The starting design is a 119-residue nanobody with no well-defined position on its target, a bacterial addiction module killer protein. All structures and outcomes here are computed predictions, untested by experiment.

Target sequence: MDKRVEVIEALDVYGNSPYQEWFDSLDAVTAARVVVYVERVIQGNHSNVAPIGAGLSEIKMDFGPGHRVYFGTRGKNLMILLGGSGKNGQSKAIASAKRLWKEYMATAKVSRKSK

Starting nanobody: EVQLVESGGGLVQPGGSLTLSCAASGFLSGIAIMAWYRQAPGKKRELVAGIRRGNTTSYMDSVKGRFTISRDNAKNSVYLQMNSLRAEDTAVYYCAAVTRPDEVWELYWGQGTLVTVSS

In silico complex, binder last:
């Protein structure tokens, strides 16, 4: 009944997770810090969250080269991770996140119905 | 679901050593990262060390060379060997696990174990 927000990774049409590919490129300490920032957002702390268009948001992280995580939401209880980047790769990553989000929403409707 | 239980905290003199343990139970196949965090009174919870599934480790600069994180997959446990302890290492230490079974990301915390470094 009362569930914490579920966090999932969106998959592209090839079954790959752009978030996981980015996340796996980080060292263990950086990766663990990213997880804490995501957890803060789940707990309702949106002080590092900003919109990026198309109904999506980014989590801005104030360590290292300025990491960002891109996500969408469905309802109050589902956060969908779409990718991540440093500051320098932001424009490309946002474009990719928007494309992935569109595909995710179409696929999720079909997947939810069939499962 | 994953449950994490820390142990090994206590009172130790400066320069001393402690080993913290974190035993994981429940659904373990999806654990990608385990990490140790700490929270001193009046401060934000801060990362100390992390270990990935492939045993790649990483440390914050403040503990590098003094602390060692390790993992025993057969026992589903993670350890933090803390040497050359200092007063500023005093904190509640938390174990954390990041899981992503079937692309579902979850973060689990233990209850914490207190480490006090004092003469």
């Amino acid at each position: 009944m009362d569930k914490r927000v579920e966090v999932i990774e969106a998959l592209d049409v090839y079954g790959n997770s752009p978030y996981q590919e980015w996340f796996d490129s980080l060292d263990a300490v950086t990766a663990a810090r990213v997880v804490v920032y995501v957890e803060r957002v789940i707990q309702g702390n949106h002080s590092n969250v900003a919109p990026i268009g198309a109904g999506l948001s980014e989590i801005k992280m104030d360590f290292g080269p300025g990491h960002r995580v891109y996500f969408g939401t469905r309802g109050k209880n589902l956060m969908i991770l779409l990718g991540g980047s440093g500051k320098n790769g932001q424009s490309k990553a946002i474009a990719s996140a928007k494309r992935l989000w569109k595909e995710y929403m179409a696929t999720a409707k079909v997947s939810r119905k069939s499962k | 679901e994953v449950q994490l239980v820390e142990s090994g905290g206590g009172l130790v003199q400066p320069g001393g050593s402690l080993t913290l343990s974190c035993a994981a139970s429940g659904f373990l196949s999806g654990i990608a990262i385990m990490a140790w965090y700490r929270q001193a009174p009046g401060k934000k919870r801060e990362l100390v060390a992390g270990i990935r599934r492939g045993n790649t480790t990483s440390y914050m600069d403040s503990v590098k060379g003094r602390f060692t994180i390790s993992r025993d997959n057969a026992k589903n446990s993670v350890y933090l060997q803390m040497n050359s302890l200092r007063a500023e290492d005093t904190a509640v230490y938390y174990c954390a696990a990041v899981t992503r079974p079937d692309e579902v990301w979850e973060l689990y915390w233990g209850q914490g174990t207190l480490v006090t470094v004092s003469s």

Residues are numbered sequentially along each chain, not by an antibody scheme. Each trial makes its swaps in the incumbent, the best design so far.

Trial 1 examines G50M, in CDR2, and predicted binding is diminished. A long, nonpolar side chain appears where glycine has none, but neither design is placed reliably enough for contacts to explain the loss.

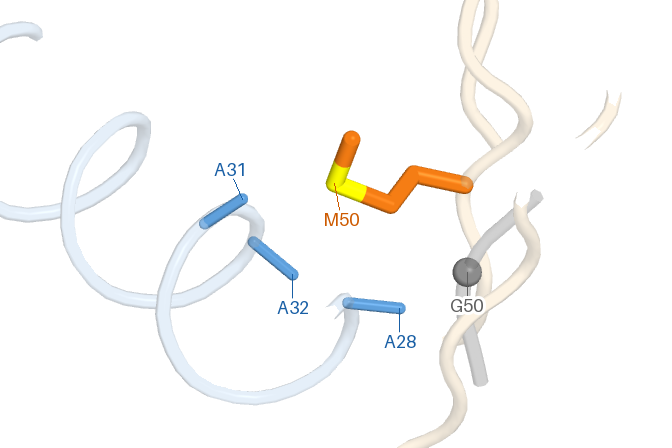
G50M beside target Ala28, Ala31 and Ala32, with the old side chain in gray, the new in orange and target residues in blue. The close-ups each come from a single predicted structure, whose polar contacts are dashed; some don't hold up in repeat predictions, and the text doesn't count them.

In trial 2, the R52F variant is a worse predicted binder than the incumbent. This CDR2 swap trades a charged hydrogen-bond donor for an aromatic ring, and the nanobody's placement stays uncertain.

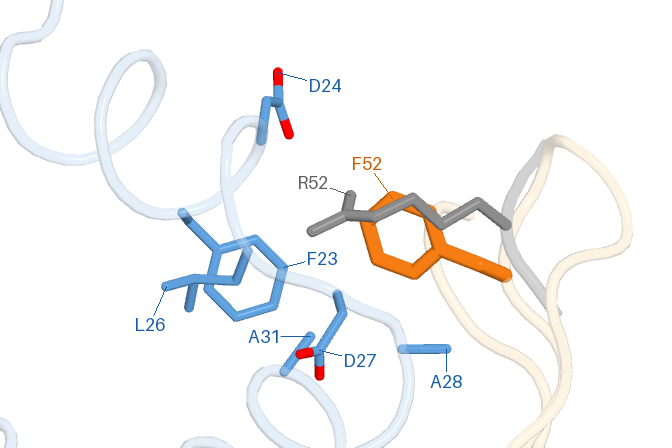
R52F with target Phe23, Asp24, Leu26 and Ala28.

Where R52L is made, in trial 3, modelled affinity slips. A smaller nonpolar residue also fails to settle the pose, which hints that arginine's charge or hydrogen bonding matters here.

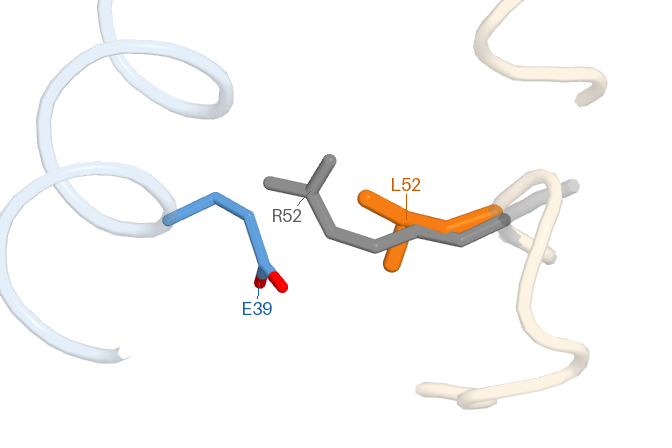
R52L near target Glu39, with the old binder laid onto the new pose.

The S58L/W105L variant of trial 4 is expected to bind more weakly than the incumbent. It loses a hydroxyl in CDR2 and a large ring system in CDR3. With both changed together and no dependable pose, neither swap can be singled out.

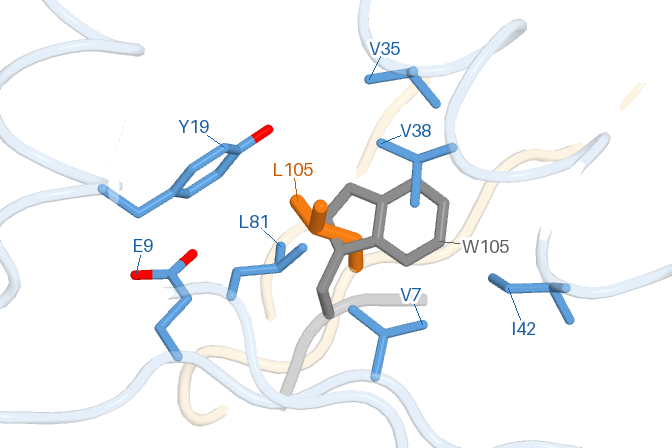
W105L among target Val7, Tyr19, Val35, Val38 and Ile42.

Trial 5 examines I33N, which lowers predicted binding. A branched hydrocarbon in CDR1 becomes a polar amide, but the complex is too uncertain to show why that hurts.

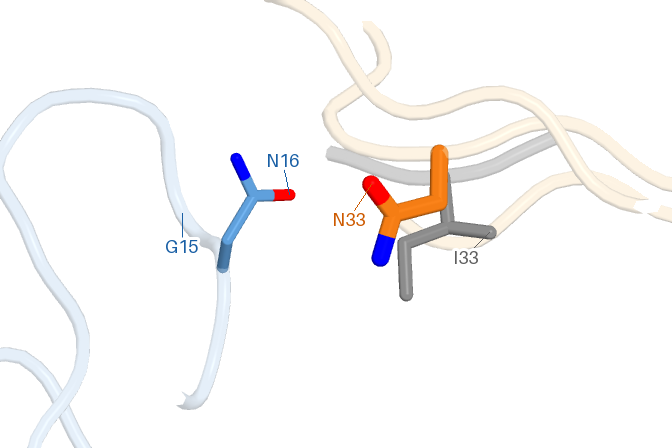
I33N near target Gly15 and Asn16, with the old binder laid onto the new pose.

In trial 6, the G50F variant is computed to be a worse binder than the incumbent. Phenylalanine and methionine both fall short of glycine, so room may be limited here, although no reliable pose confirms it.

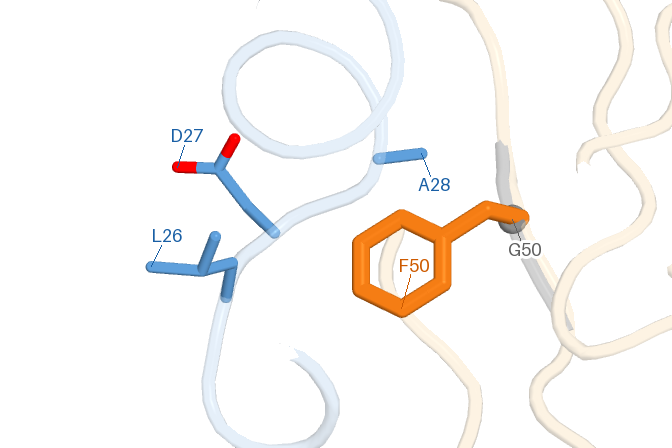
G50F near target Leu26, Asp27 and Ala28, with the old binder laid onto the new pose.

With E103D, in trial 7, predicted affinity slips. The CDR3 side chain keeps its charge and loses a methylene group. There are still no trustworthy contacts to interpret, and the starting design remains the incumbent.

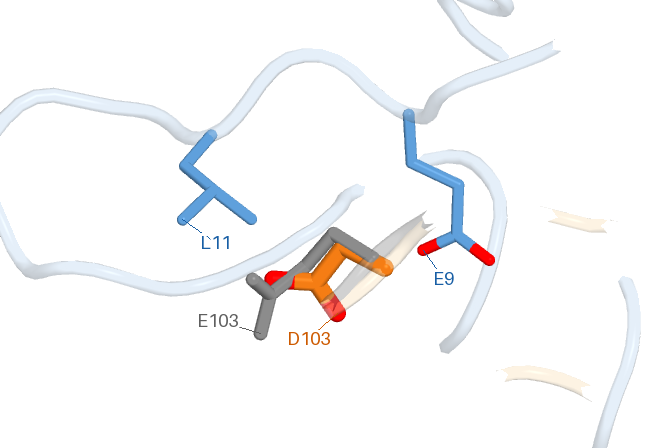
E103D beside target Glu9 and Leu11.

The A32D/I33V variant of trial 8 is expected to bind more strongly than the incumbent. The nanobody now takes a defined pose, yet the contacts of these CDR1 residues do not explain why. Its Asp32 lies near the like charge of target Asp24, and its Val33 makes no consistent contact. Neither swap can be credited alone, and both are carried forward.

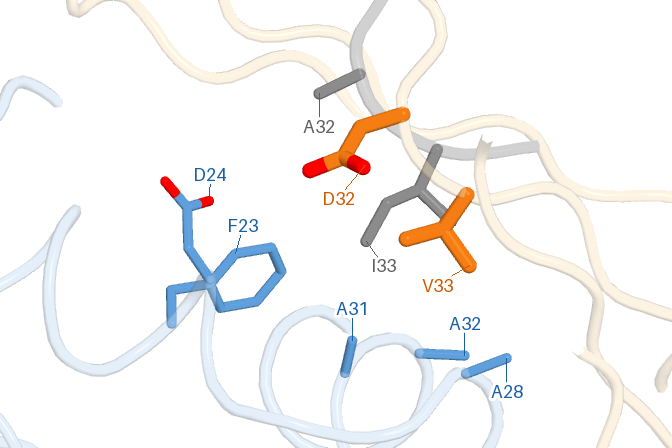
A32D/I33V with target Phe23, Asp24, Ala28, Ala31 and Ala32.

Trial 9 examines R100Q, and modelled binding is diminished. In the incumbent, Arg100 of CDR3 rests against target Gln20. With the shorter, neutral glutamine the pose becomes uncertain, suggesting that reach or positive charge helps hold the loop in place.

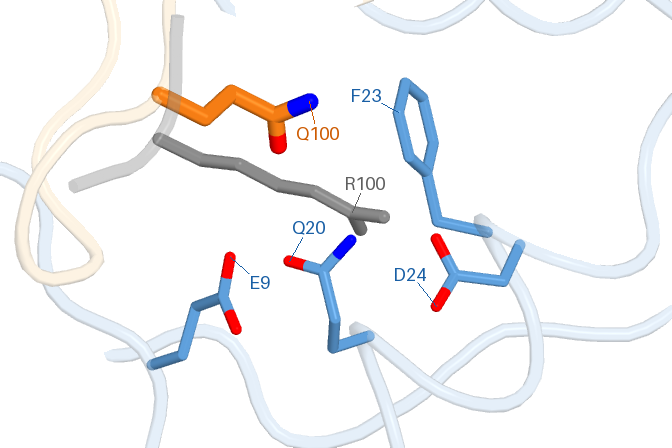
R100Q with target Glu9, Gln20, Phe23 and Asp24.

In trial 10, the R52T variant is a far worse predicted binder than the incumbent. The nanobody's Arg52 hydrogen-bonds to the backbone of target Phe23 and Leu26 while lying against Phe23, Ala28 and Ala31. Threonine is probably too short to do the same, and the defined pose is lost. Phenylalanine and leucine, tried earlier, have no side-chain donors for such bonds.

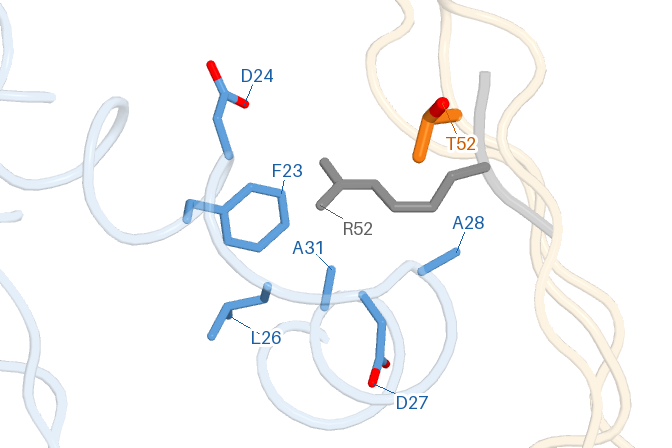
R52T with target Phe23, Leu26, Ala28 and Ala31.

Where W105M is made, in trial 11, predicted affinity climbs sharply. The nanobody's Trp105 contacts target Val7, Tyr19, Phe23 and Leu81 and hydrogen-bonds to Glu9. Methionine keeps the main-chain hydrogen bond to Val7 but nestles among Val7, Val35 and Val38, a nonpolar patch that plausibly suits its flexible chain. Elsewhere, binder Asp32 gains a hydrogen bond to target Gln20, and binder Ser58 and Met60 meet target Asp27 and Val29, respectively. This variant becomes the incumbent.

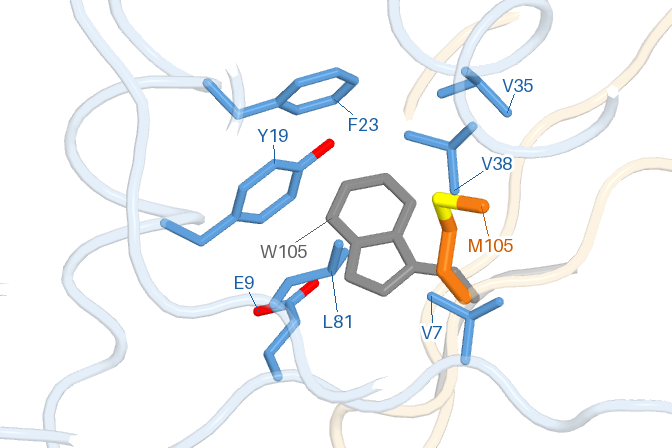
W105M among target Val7, Glu9, Phe23, Val35 and Val38.

The D32Y variant of trial 12 is expected to bind far more weakly than the incumbent. It removes a negative charge near target Asp24, but also the carboxylate that bonds to target Gln20, and the nanobody no longer docks reliably. The lost bond or the ring's bulk may outweigh any relief from repulsion.

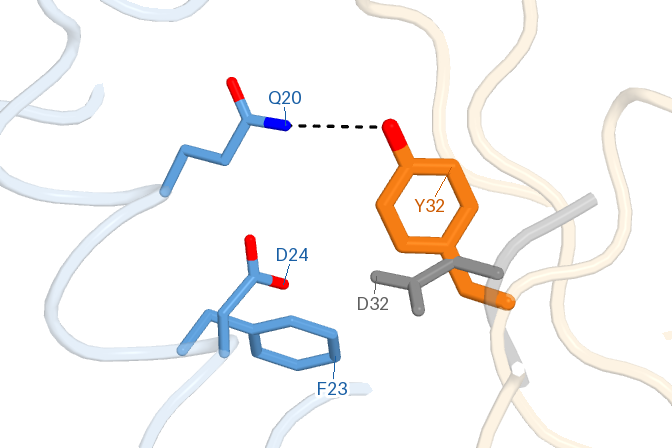
D32Y beside target Gln20, Phe23 and Asp24.

Trial 13 examines M105R, and predicted binding is greatly diminished. A charged side chain replaces the methionine that lies among target Val7, Val35 and Val38, and no clear pose survives. The likely reason is that valines offer nothing to offset the cost of burying a charge.

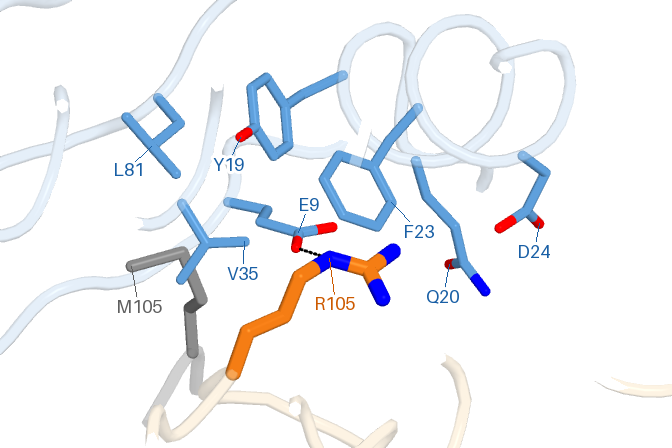
M105R with target Glu9, Tyr19, Phe23 and Val35.

In trial 14, the R100Y variant is computed to be a far worse binder than the incumbent. By now, binder Arg100 forms a salt bridge with target Glu9 and a hydrogen bond to Gln20. Tyrosine instead leans on Glu9, Tyr19 and Phe23 and hydrogen-bonds to Tyr19. Binder Leu47 gains a contact, but Asp32, Met60 and Val104 lose ones they had. Since neutral glutamine also falls short, the positive charge appears important.

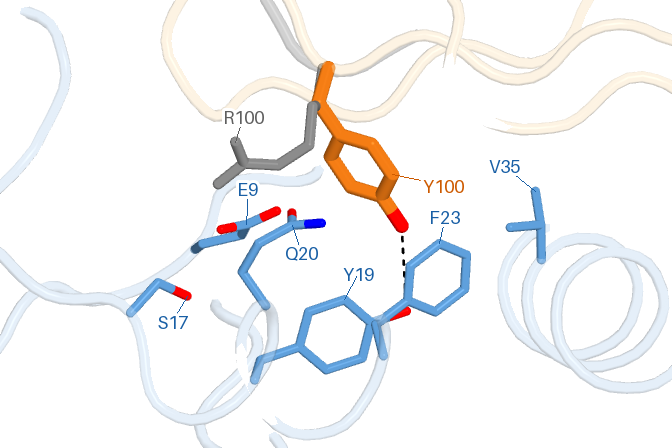
R100Y with target Glu9, Tyr19, Gln20 and Phe23.

With D32E, in trial 15, modelled affinity slips. Glutamate gives up the hydrogen bond to target Gln20 and finds no lasting partner, while binder Arg52 loses its packing against target Phe23. Because the charge is unchanged, aspartate's shorter length seems to be what fits, in keeping with the tyrosine result.

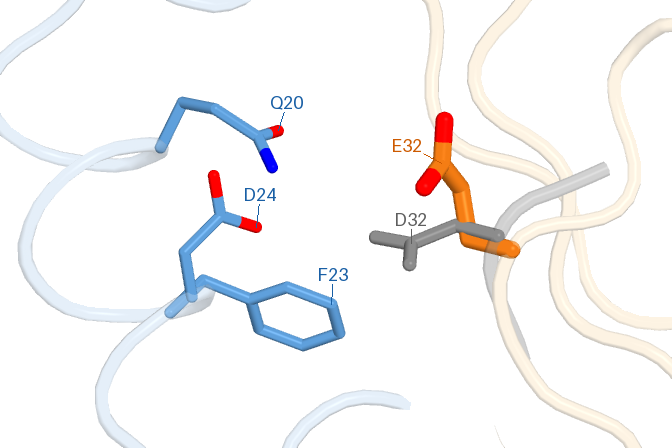
D32E beside target Gln20, Phe23 and Asp24.

The T56V variant of trial 16 is expected to bind more weakly than the incumbent. Threonine and valine alike only graze target Ala28 from this CDR2 position, so local contacts do not explain the loss. The bond from binder Asp32 to target Gln20 disappears, which may indicate an indirect effect.

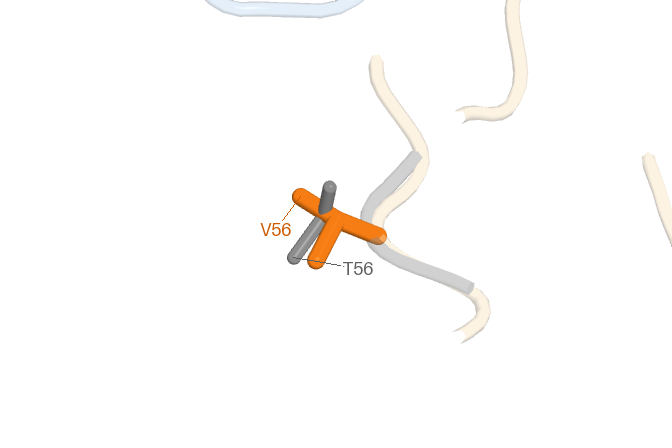
T56V, with no target residue close enough to be drawn.

Trial 17 examines S58E, which reduces predicted binding. The nanobody's Ser58 sits against target Asp27 and Val29 and hydrogen-bonds to the backbone of Ala28 and Val29. Glutamate keeps the packing but loses those bonds and brings a negative charge near Asp27, both plausible costs. Binder Asp32 also loses its bond to target Gln20, and binder Met60 its contact with Val29.

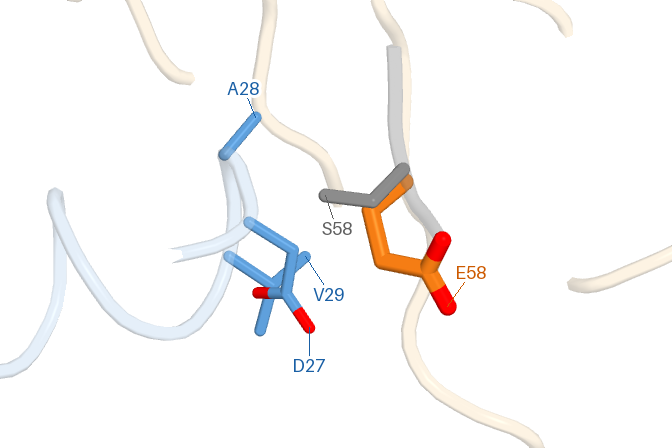
S58E beside target Asp27, Ala28 and Val29.

In trial 18, the V98Y variant is a better predicted binder than the incumbent. Val98 of CDR3 touches only target Val35, whereas tyrosine reaches Phe23 as well, and binder Leu47 gains contact with target Ala32. The ring probably covers this nonpolar surface more fully. Tyr98 is carried forward.

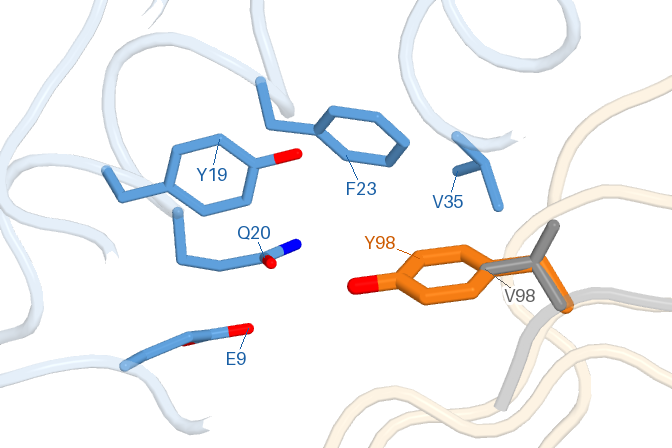
V98Y with target Tyr19, Phe23 and Val35.

Where M105W is made, in trial 19, predicted affinity climbs, and the swap is kept. Tryptophan retains the main-chain bond to target Val7 and the packing with Val7, Val35 and Val38, and extends to Glu39 and Ile42. Binder Trp109 gains contact with target Val36 and a hydrogen bond to Glu39, although binder Ser58 and Val104 part from target Asp27 and Glu6.

This reverses the preference seen in trial 11, where tryptophan lies toward target Phe23. Binder Tyr98 now occupies that neighborhood and may steer the large ring toward Ile42. A side chain that loses in one background can therefore win in another.

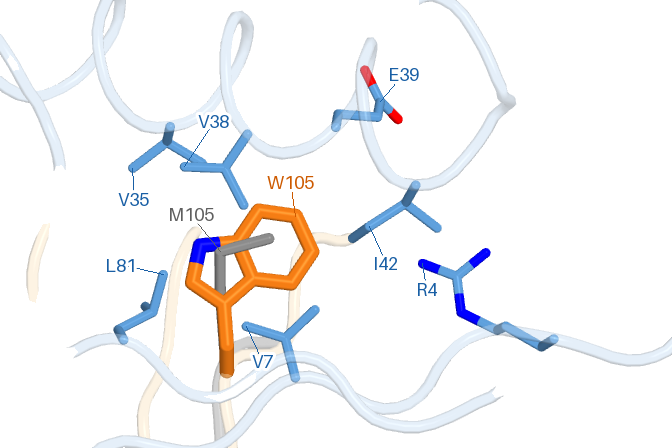
M105W among target Val7, Val35, Val38, Glu39 and Ile42.

The best design of the series is thus A32D/I33V/V98Y, with tryptophan at position 105 as at the start. It ranks far above the starting design, and its interface is predicted with confidence.

Final nanobody: EVQLVESGGGLVQPGGSLTLSCAASGFLSGIDVMAWYRQAPGKKRELVAGIRRGNTTSYMDSVKGRFTISRDNAKNSVYLQMNSLRAEDTAVYYCAAYTRPDEVWELYWGQGTLVTVSS

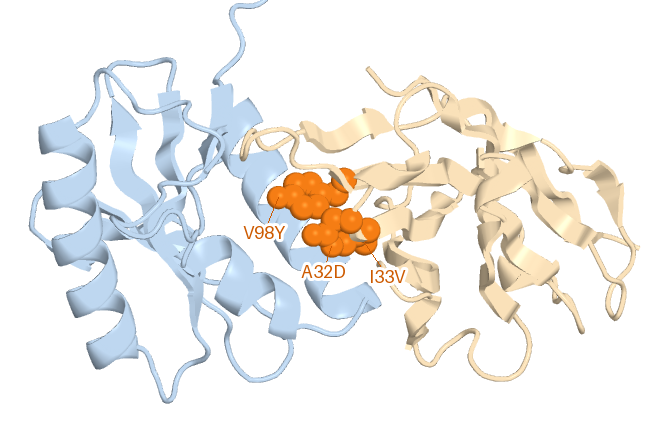
The whole final complex, with the target in pale blue, the binder in pale orange and side chains that differ from the start as orange spheres.

Against this target, the predictions favor a nonpolar center built from large side chains. Binder Tyr98 covers target Phe23 and Val35, while Trp105 spans the patch from Val7 to Ile42. Methionine is preferred at 105 when position 98 is valine. Binder Val33 and Leu107, with framework Tyr37, Leu47, Met60 and Trp109, extend the packing along the target's helices, and the main chain at binder positions 103 and 105 pairs with the target strand at Glu9 and Val7.

Around that center, the predictions favor polar side chains of the proper length. Arginine at binder position 52 reaches the target backbone and Asp24, and arginine at 100 reaches Glu9 and Gln20. A short aspartate at 32 bonds to target Gln20, and a small hydroxyl at 58 meets the backbone of target Ala28 and Val29. The predictions disfavor replacing either arginine, enlarging Asp32 or Gly50, putting an acid at 58 or a positive charge at 105, and even the conservative swap T56V.